Mutating a minibinder against the nickel chaperone HypA

The binder covered a stretch of HypA made up of its N-terminal helix, a strand near its C-terminus and the loop leading into that strand. This bacterial protein helps deliver nickel to hydrogenases.

Target sequence: MHEASLMTGLMRRIEEVAAADRAVKVVGVSVRLGALSHMSAEHFTEHFEQAAAGSIAEGARLQIELSEDQTAPWAQDIVLESVEIET

Starting binder (83 residues): QELFLQFFPAVKVRRKDGSVKLEYIKDYSSYYPYYDLVERLGEEELEEFVEEFVEEYKDRAGEYTTKELEEEFLRLLRERAEQ

In the starting model, the binder's first strand paired with target residues E81 to I85, while its loops and third helix reached the surrounding surface. Binding was never measured, so every structure and outcome here is a computer prediction. Each variant was made from, and compared with, the best design so far. Mutations always refer to the binder.

Variant 1. Q1S changed a residue with no steady contact, V11I a strand residue nestled against target V17, L80 and S82, and K67E the salt-bridge partner of target E65. The variant ranked lower and could not be placed reliably. Isoleucine may have crowded the site, or glutamate may have repelled E65.

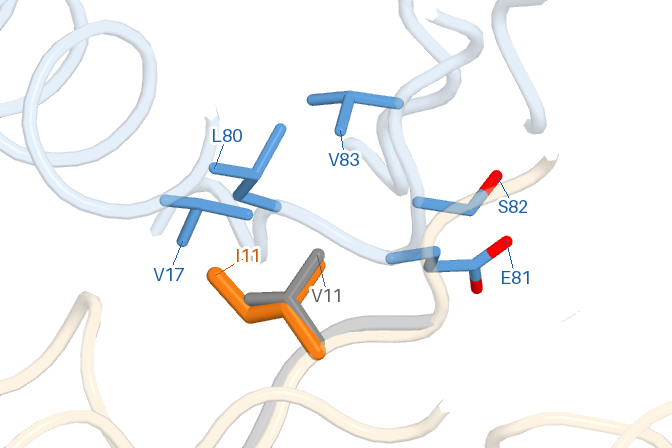
V11I beside target V17 and L80 to V83, with the old side chain gray, the new one orange and target residues blue. Throughout, dashed lines are the polar contacts of just the one model drawn; the description keeps to bonds found in a majority of the models.

Variant 2. E2D, I25W and T66S altered residues that grazed target S5, lay against target R13 and V17, and touched target E81, respectively. The ranking was essentially unchanged, so none was kept. D2 formed a salt bridge with target R13, W25 retained its contacts and hydrogen-bonded to target E16, and S66 bonded to the target E81 backbone. Extra polar contacts brought no net gain.

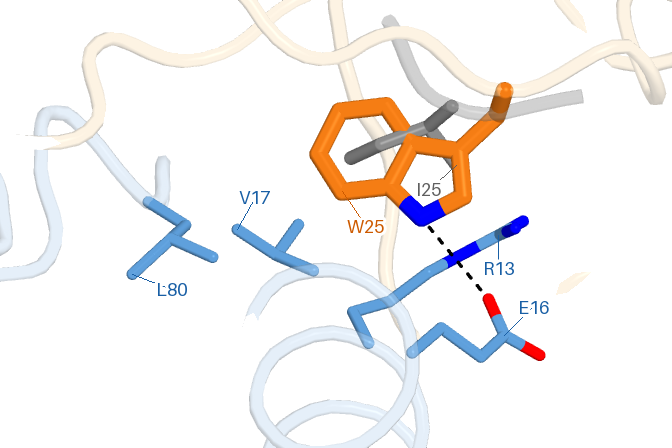
I25W with target R13, E16, V17 and L80.

Variant 3. Q6E, K12N and K26D came together. Q6 had brushed target R13, K12 had made backbone hydrogen bonds with target E81 and V83, and the K26 backbone had bonded to target E16. Predicted binding was worse, with no dependable pose. Asparagine suits strands poorly, and the added negative charge may have clashed with this acidic surface.

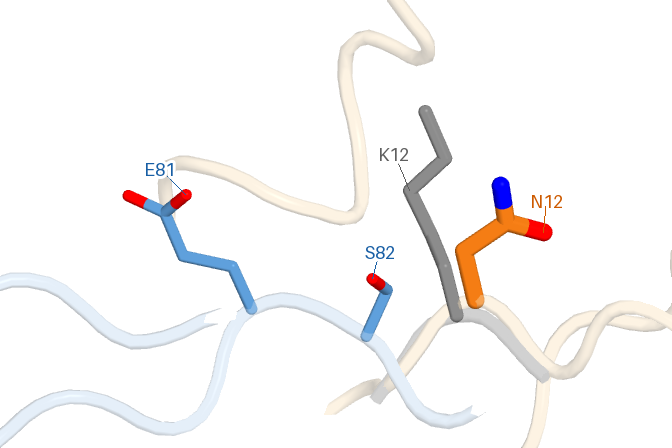
K12N with target E81 and S82.

Variant 4. R14P replaced a residue paired through its backbone with target V83 and I85, and K21N one salt-bridged to target D21. The modelled interface deteriorated and the binder's position became uncertain. Proline lacks the amide hydrogen needed for strand pairing, making it the likelier cause.

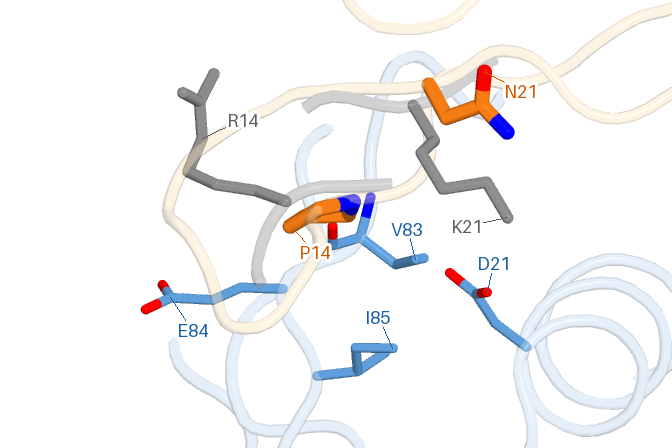
R14P and K21N laid onto the earlier pose, with target D21, V83, E84 and I85.

Variant 5. V11P changed the valine against target V17, L80 and S82, while E70L changed the partner of target R32. This pair ranked lower, without a settled binding mode. Proline could have distorted the strand, and leucine could not form the salt bridge.

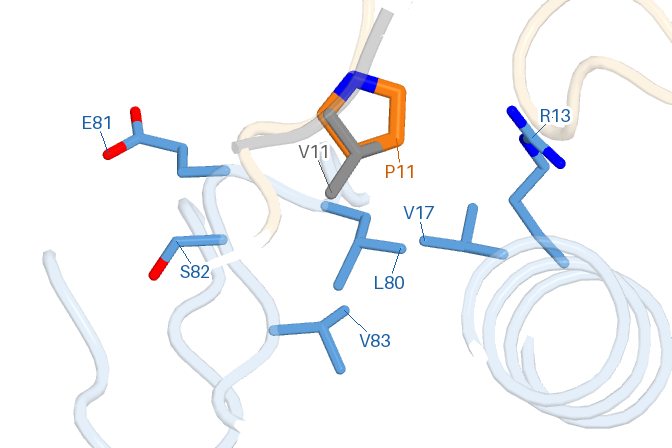
V11P among target R13, V17 and L80 to V83.

Variant 6. V11Y altered the same valine, and R15M an arginine that bridged to target D21 and rested against target I85. Binding was predicted to be worse, and no trustworthy pose emerged. Position 11 may have needed valine's compact, strand-friendly shape, though losing the arginine's charge could also explain the result.

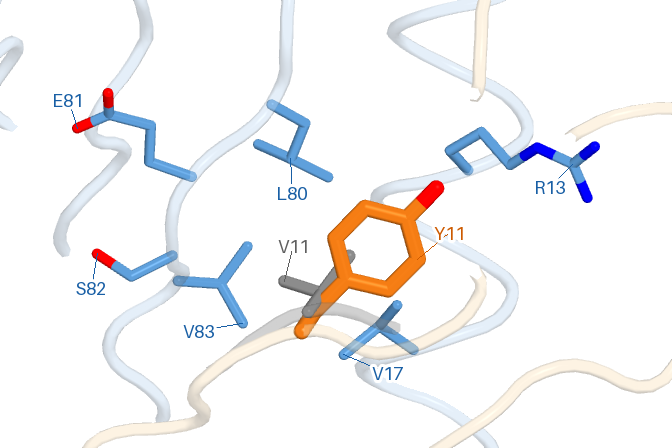
V11Y among target R13, V17 and L80 to V83.

Variant 7. K12R and R14N changed both residues whose backbones paired with target E81, V83 and I85. The design ranked lower and did not dock convincingly. Lysine to arginine is conservative, so asparagine's weak strand preference seemed the more plausible reason.

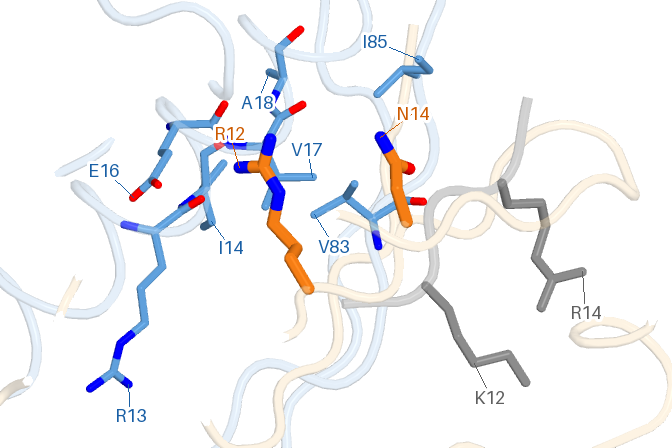
K12R and R14N laid onto the earlier pose, with target residues including V17, V83 and I85.

Variant 8. Q6M, R15I and K26E replaced the light contact with target R13, the salt bridge to target D21 and the residue backbone-bonded to target E16. The modelled interface deteriorated, leaving the pose unresolved. Removing two positive charges near target carboxylates may have been costly.

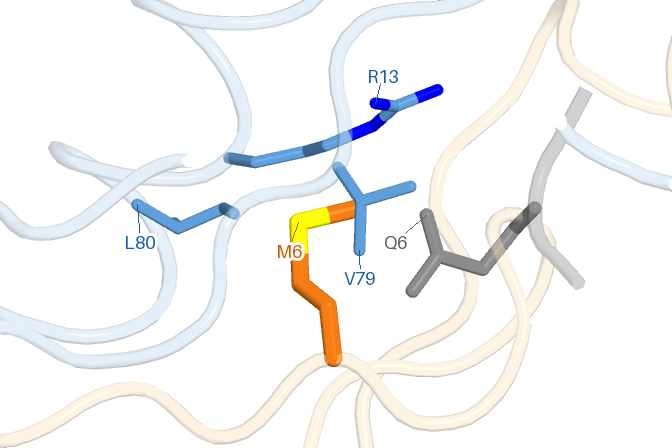
Q6M laid onto the earlier pose, with target R13, V79 and L80.

Variant 9. E2D, R14E and T66V changed residues that had skimmed target S5, paired with target V83 and I85, and touched target E81. The variant ranked higher, and all three were carried forward. D2 now met target H2, E14 preserved the backbone bonds, V66 stayed against target E81, and binder Y34 reached target P73. Strand pairing evidently survived a charge reversal, but no single mutation could be credited.

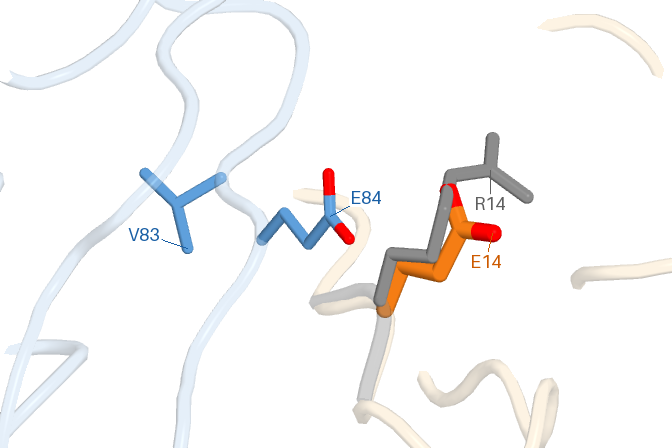
R14E with target V83 and E84.

Variant 10. I25Y alone replaced the loop isoleucine lying against target R13 and V17. Predicted binding worsened, and the placement became unreliable. Tryptophan had been tolerated here in variant 2, so bulk alone was an unlikely explanation; tyrosine's shape or hydroxyl may have suited the patch poorly.

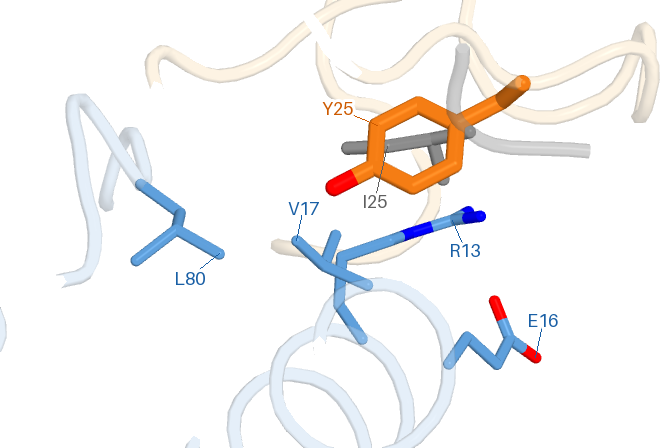
I25Y with target R13, E16, V17 and L80.

Variant 11. E14D shortened the residue paired with target V83 and I85, and I25K put a charge where isoleucine had met target R13 and V17. The result ranked far lower, with no credible pose. Aspartate is a poor strand former, and lysine may have been repelled by target R13.

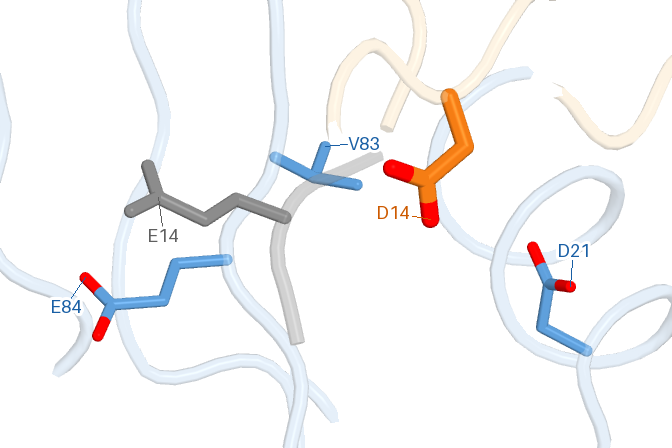
E14D laid onto the earlier pose, with target D21, V83 and E84.

Variant 12. V38Y changed a first-helix residue that had no steady target contact. The modelled interface improved, and the mutation stayed. Y38 made no lasting contact either. Binder R15 lost its bridge to target D21, and binder K67 no longer sat close to the like-charged target R32. These shifts did not clearly explain the gain.

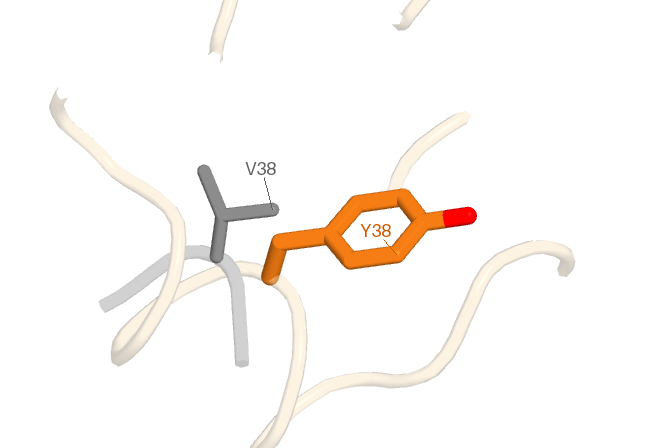
V38Y, with no target residue close enough to draw.

Variant 13. L5R replaced a leucine against target D77, and K21S a lysine bridged to target D21. This design was predicted to bind better and became the best design so far. R5 formed a salt bridge with target D77, S21 left the interface, and binder R15 regained target D21. The new charge pair may have helped, although it was not tested alone.

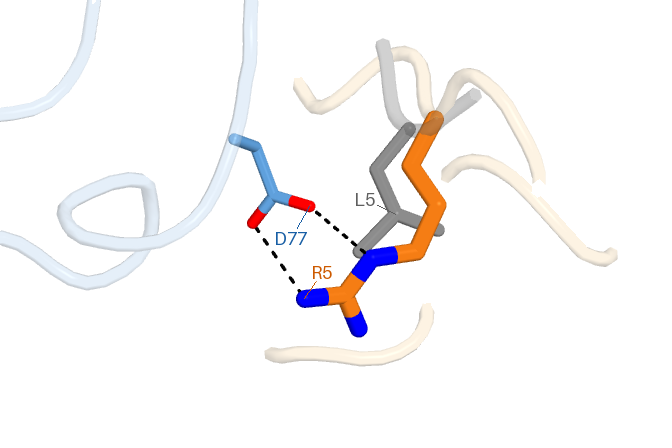
L5R with target D77.

Variant 14. R15H, S30Y and E70D changed the residue contacting target D21 and I85, a loop residue without steady contacts, and the partner of target R32. The modelled interface deteriorated sharply. H15 only grazed its former partners, Y30 leaned on target R13, and D70 kept its bridge. Binder D27 lost its salt bridge with target R13, and binder F4 lost target L80. Either the shorter histidine or the intruding tyrosine could have been responsible.

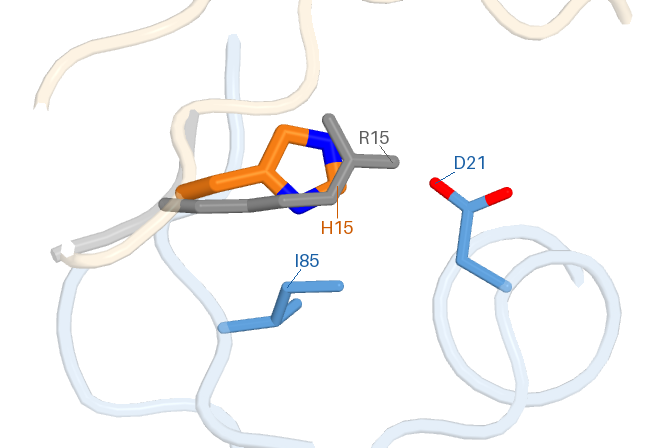
R15H with target D21 and I85.

Variant 15. R5Y replaced the arginine bridged to target D77. The ranking hardly moved, and arginine was retained. Y5 made only glancing contact with target D77 and I78, while binder I25 regained target V17. The salt bridge therefore looked dispensable.

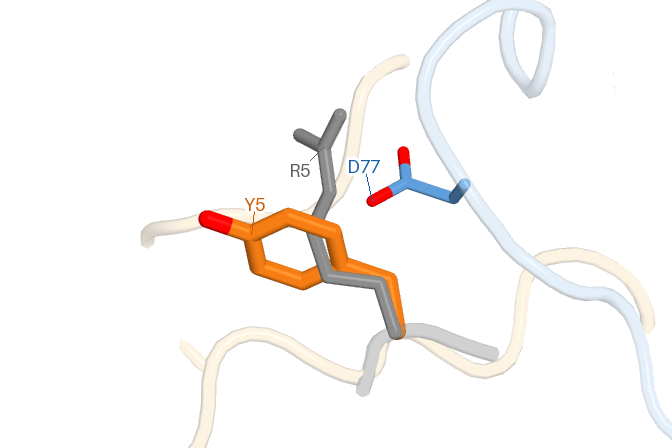
R5Y with target D77.

Variant 16. K16A trimmed a loop lysine that touched target E86, and Y24L changed a second-strand residue with no steady contact. The pair ranked higher and was adopted. A16 just brushed target I85, L24 stayed out of contact, and binder V11 gained target V83. The strand may have seated more closely.

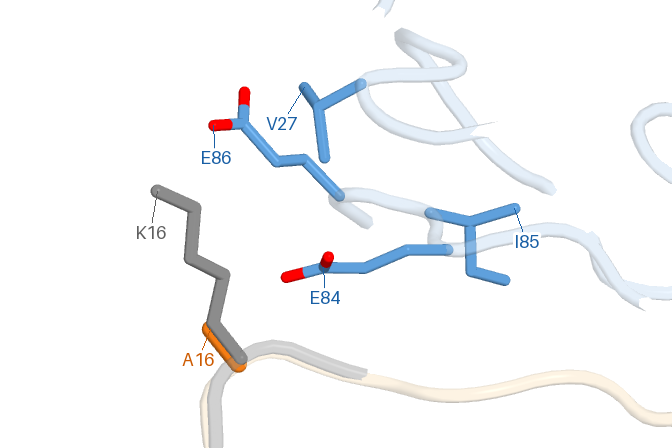
K16A with target V27, E84, I85 and E86.

Variant 17. K58R altered a second-helix residue with no steady target contact. Predicted binding improved, so it was kept. R58 also stayed clear, but the binder's N-terminal loop rearranged: D2 gained target G9 and R13, Q6 switched its hydrogen bond from target R13 to the target L80 backbone, and F4 and F7 lost target L80 and D77. Why this followed was unclear.

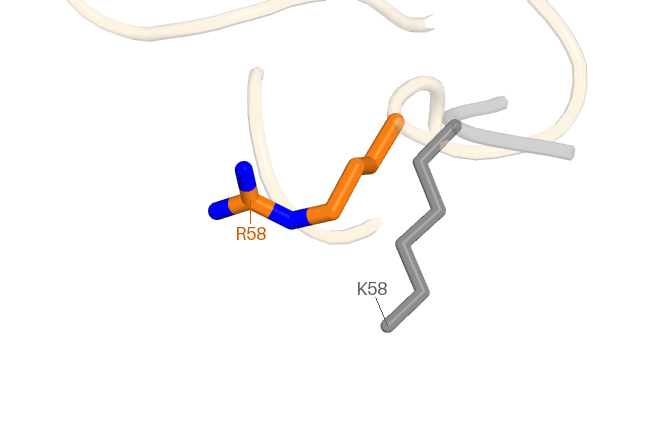
K58R, with no target residue close enough to draw.

Variant 18. K12L changed the residue paired with target E81 and V83 and touching target S82, while S30R changed one that grazed target R13. The variant ranked higher, and both were kept. L12 preserved those contacts, and R30 had no steady ones. The backbones of binder K26 and D27 gained hydrogen bonds to target E16 and R13, though binder Q6 and F7 lost target L80 and P73. Leucine may have steadied the strand, but its effect was not isolated.

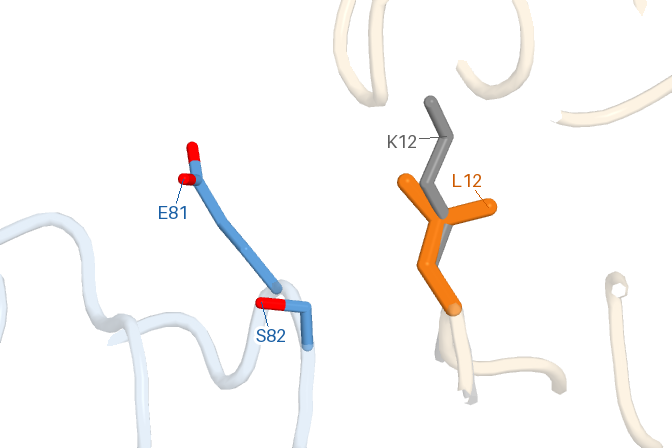
K12L with target E81 and S82.

Variant 18 was the best design overall, ranking far higher than the start with a confidently predicted interface.

Final binder: QDLFRQFFPAVLVERADGSVSLELIKDYSRYYPYYDLYERLGEEELEEFVEEFVEEYRDRAGEYTVKELEEEFLRLLRERAEQ

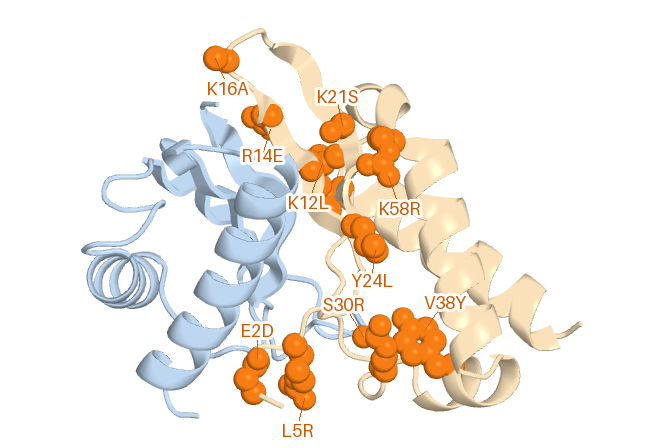
The final complex, with the target pale blue, the binder pale orange and the mutated side chains as orange spheres.

The predictions favored, above all, a binder strand paired with target E81 to I85. Binder positions 12 and 14 supplied the backbone bonds and accepted leucine and glutamate, with valines at 11 and 13 providing nonpolar contact. Variants with proline, asparagine or aspartate in this strand ranked lower, as did all that replaced V11 or R15, although each carried other mutations too.

Around the strand, the favored design placed hydrophobic side chains against the target helix (binder L3, F4 and I25) and against target W74 (binder F7). Its charges were largely complementary: binder D2 and D27 met target R13, and binder R15, K67 and E70 met target D21, E65 and R32. Position 5 accepted arginine or tyrosine, whereas the predictions argued against tyrosine at 25 and, less directly, lysine there. They also favored Y38 and R58 away from the interface, for reasons the contacts did not reveal.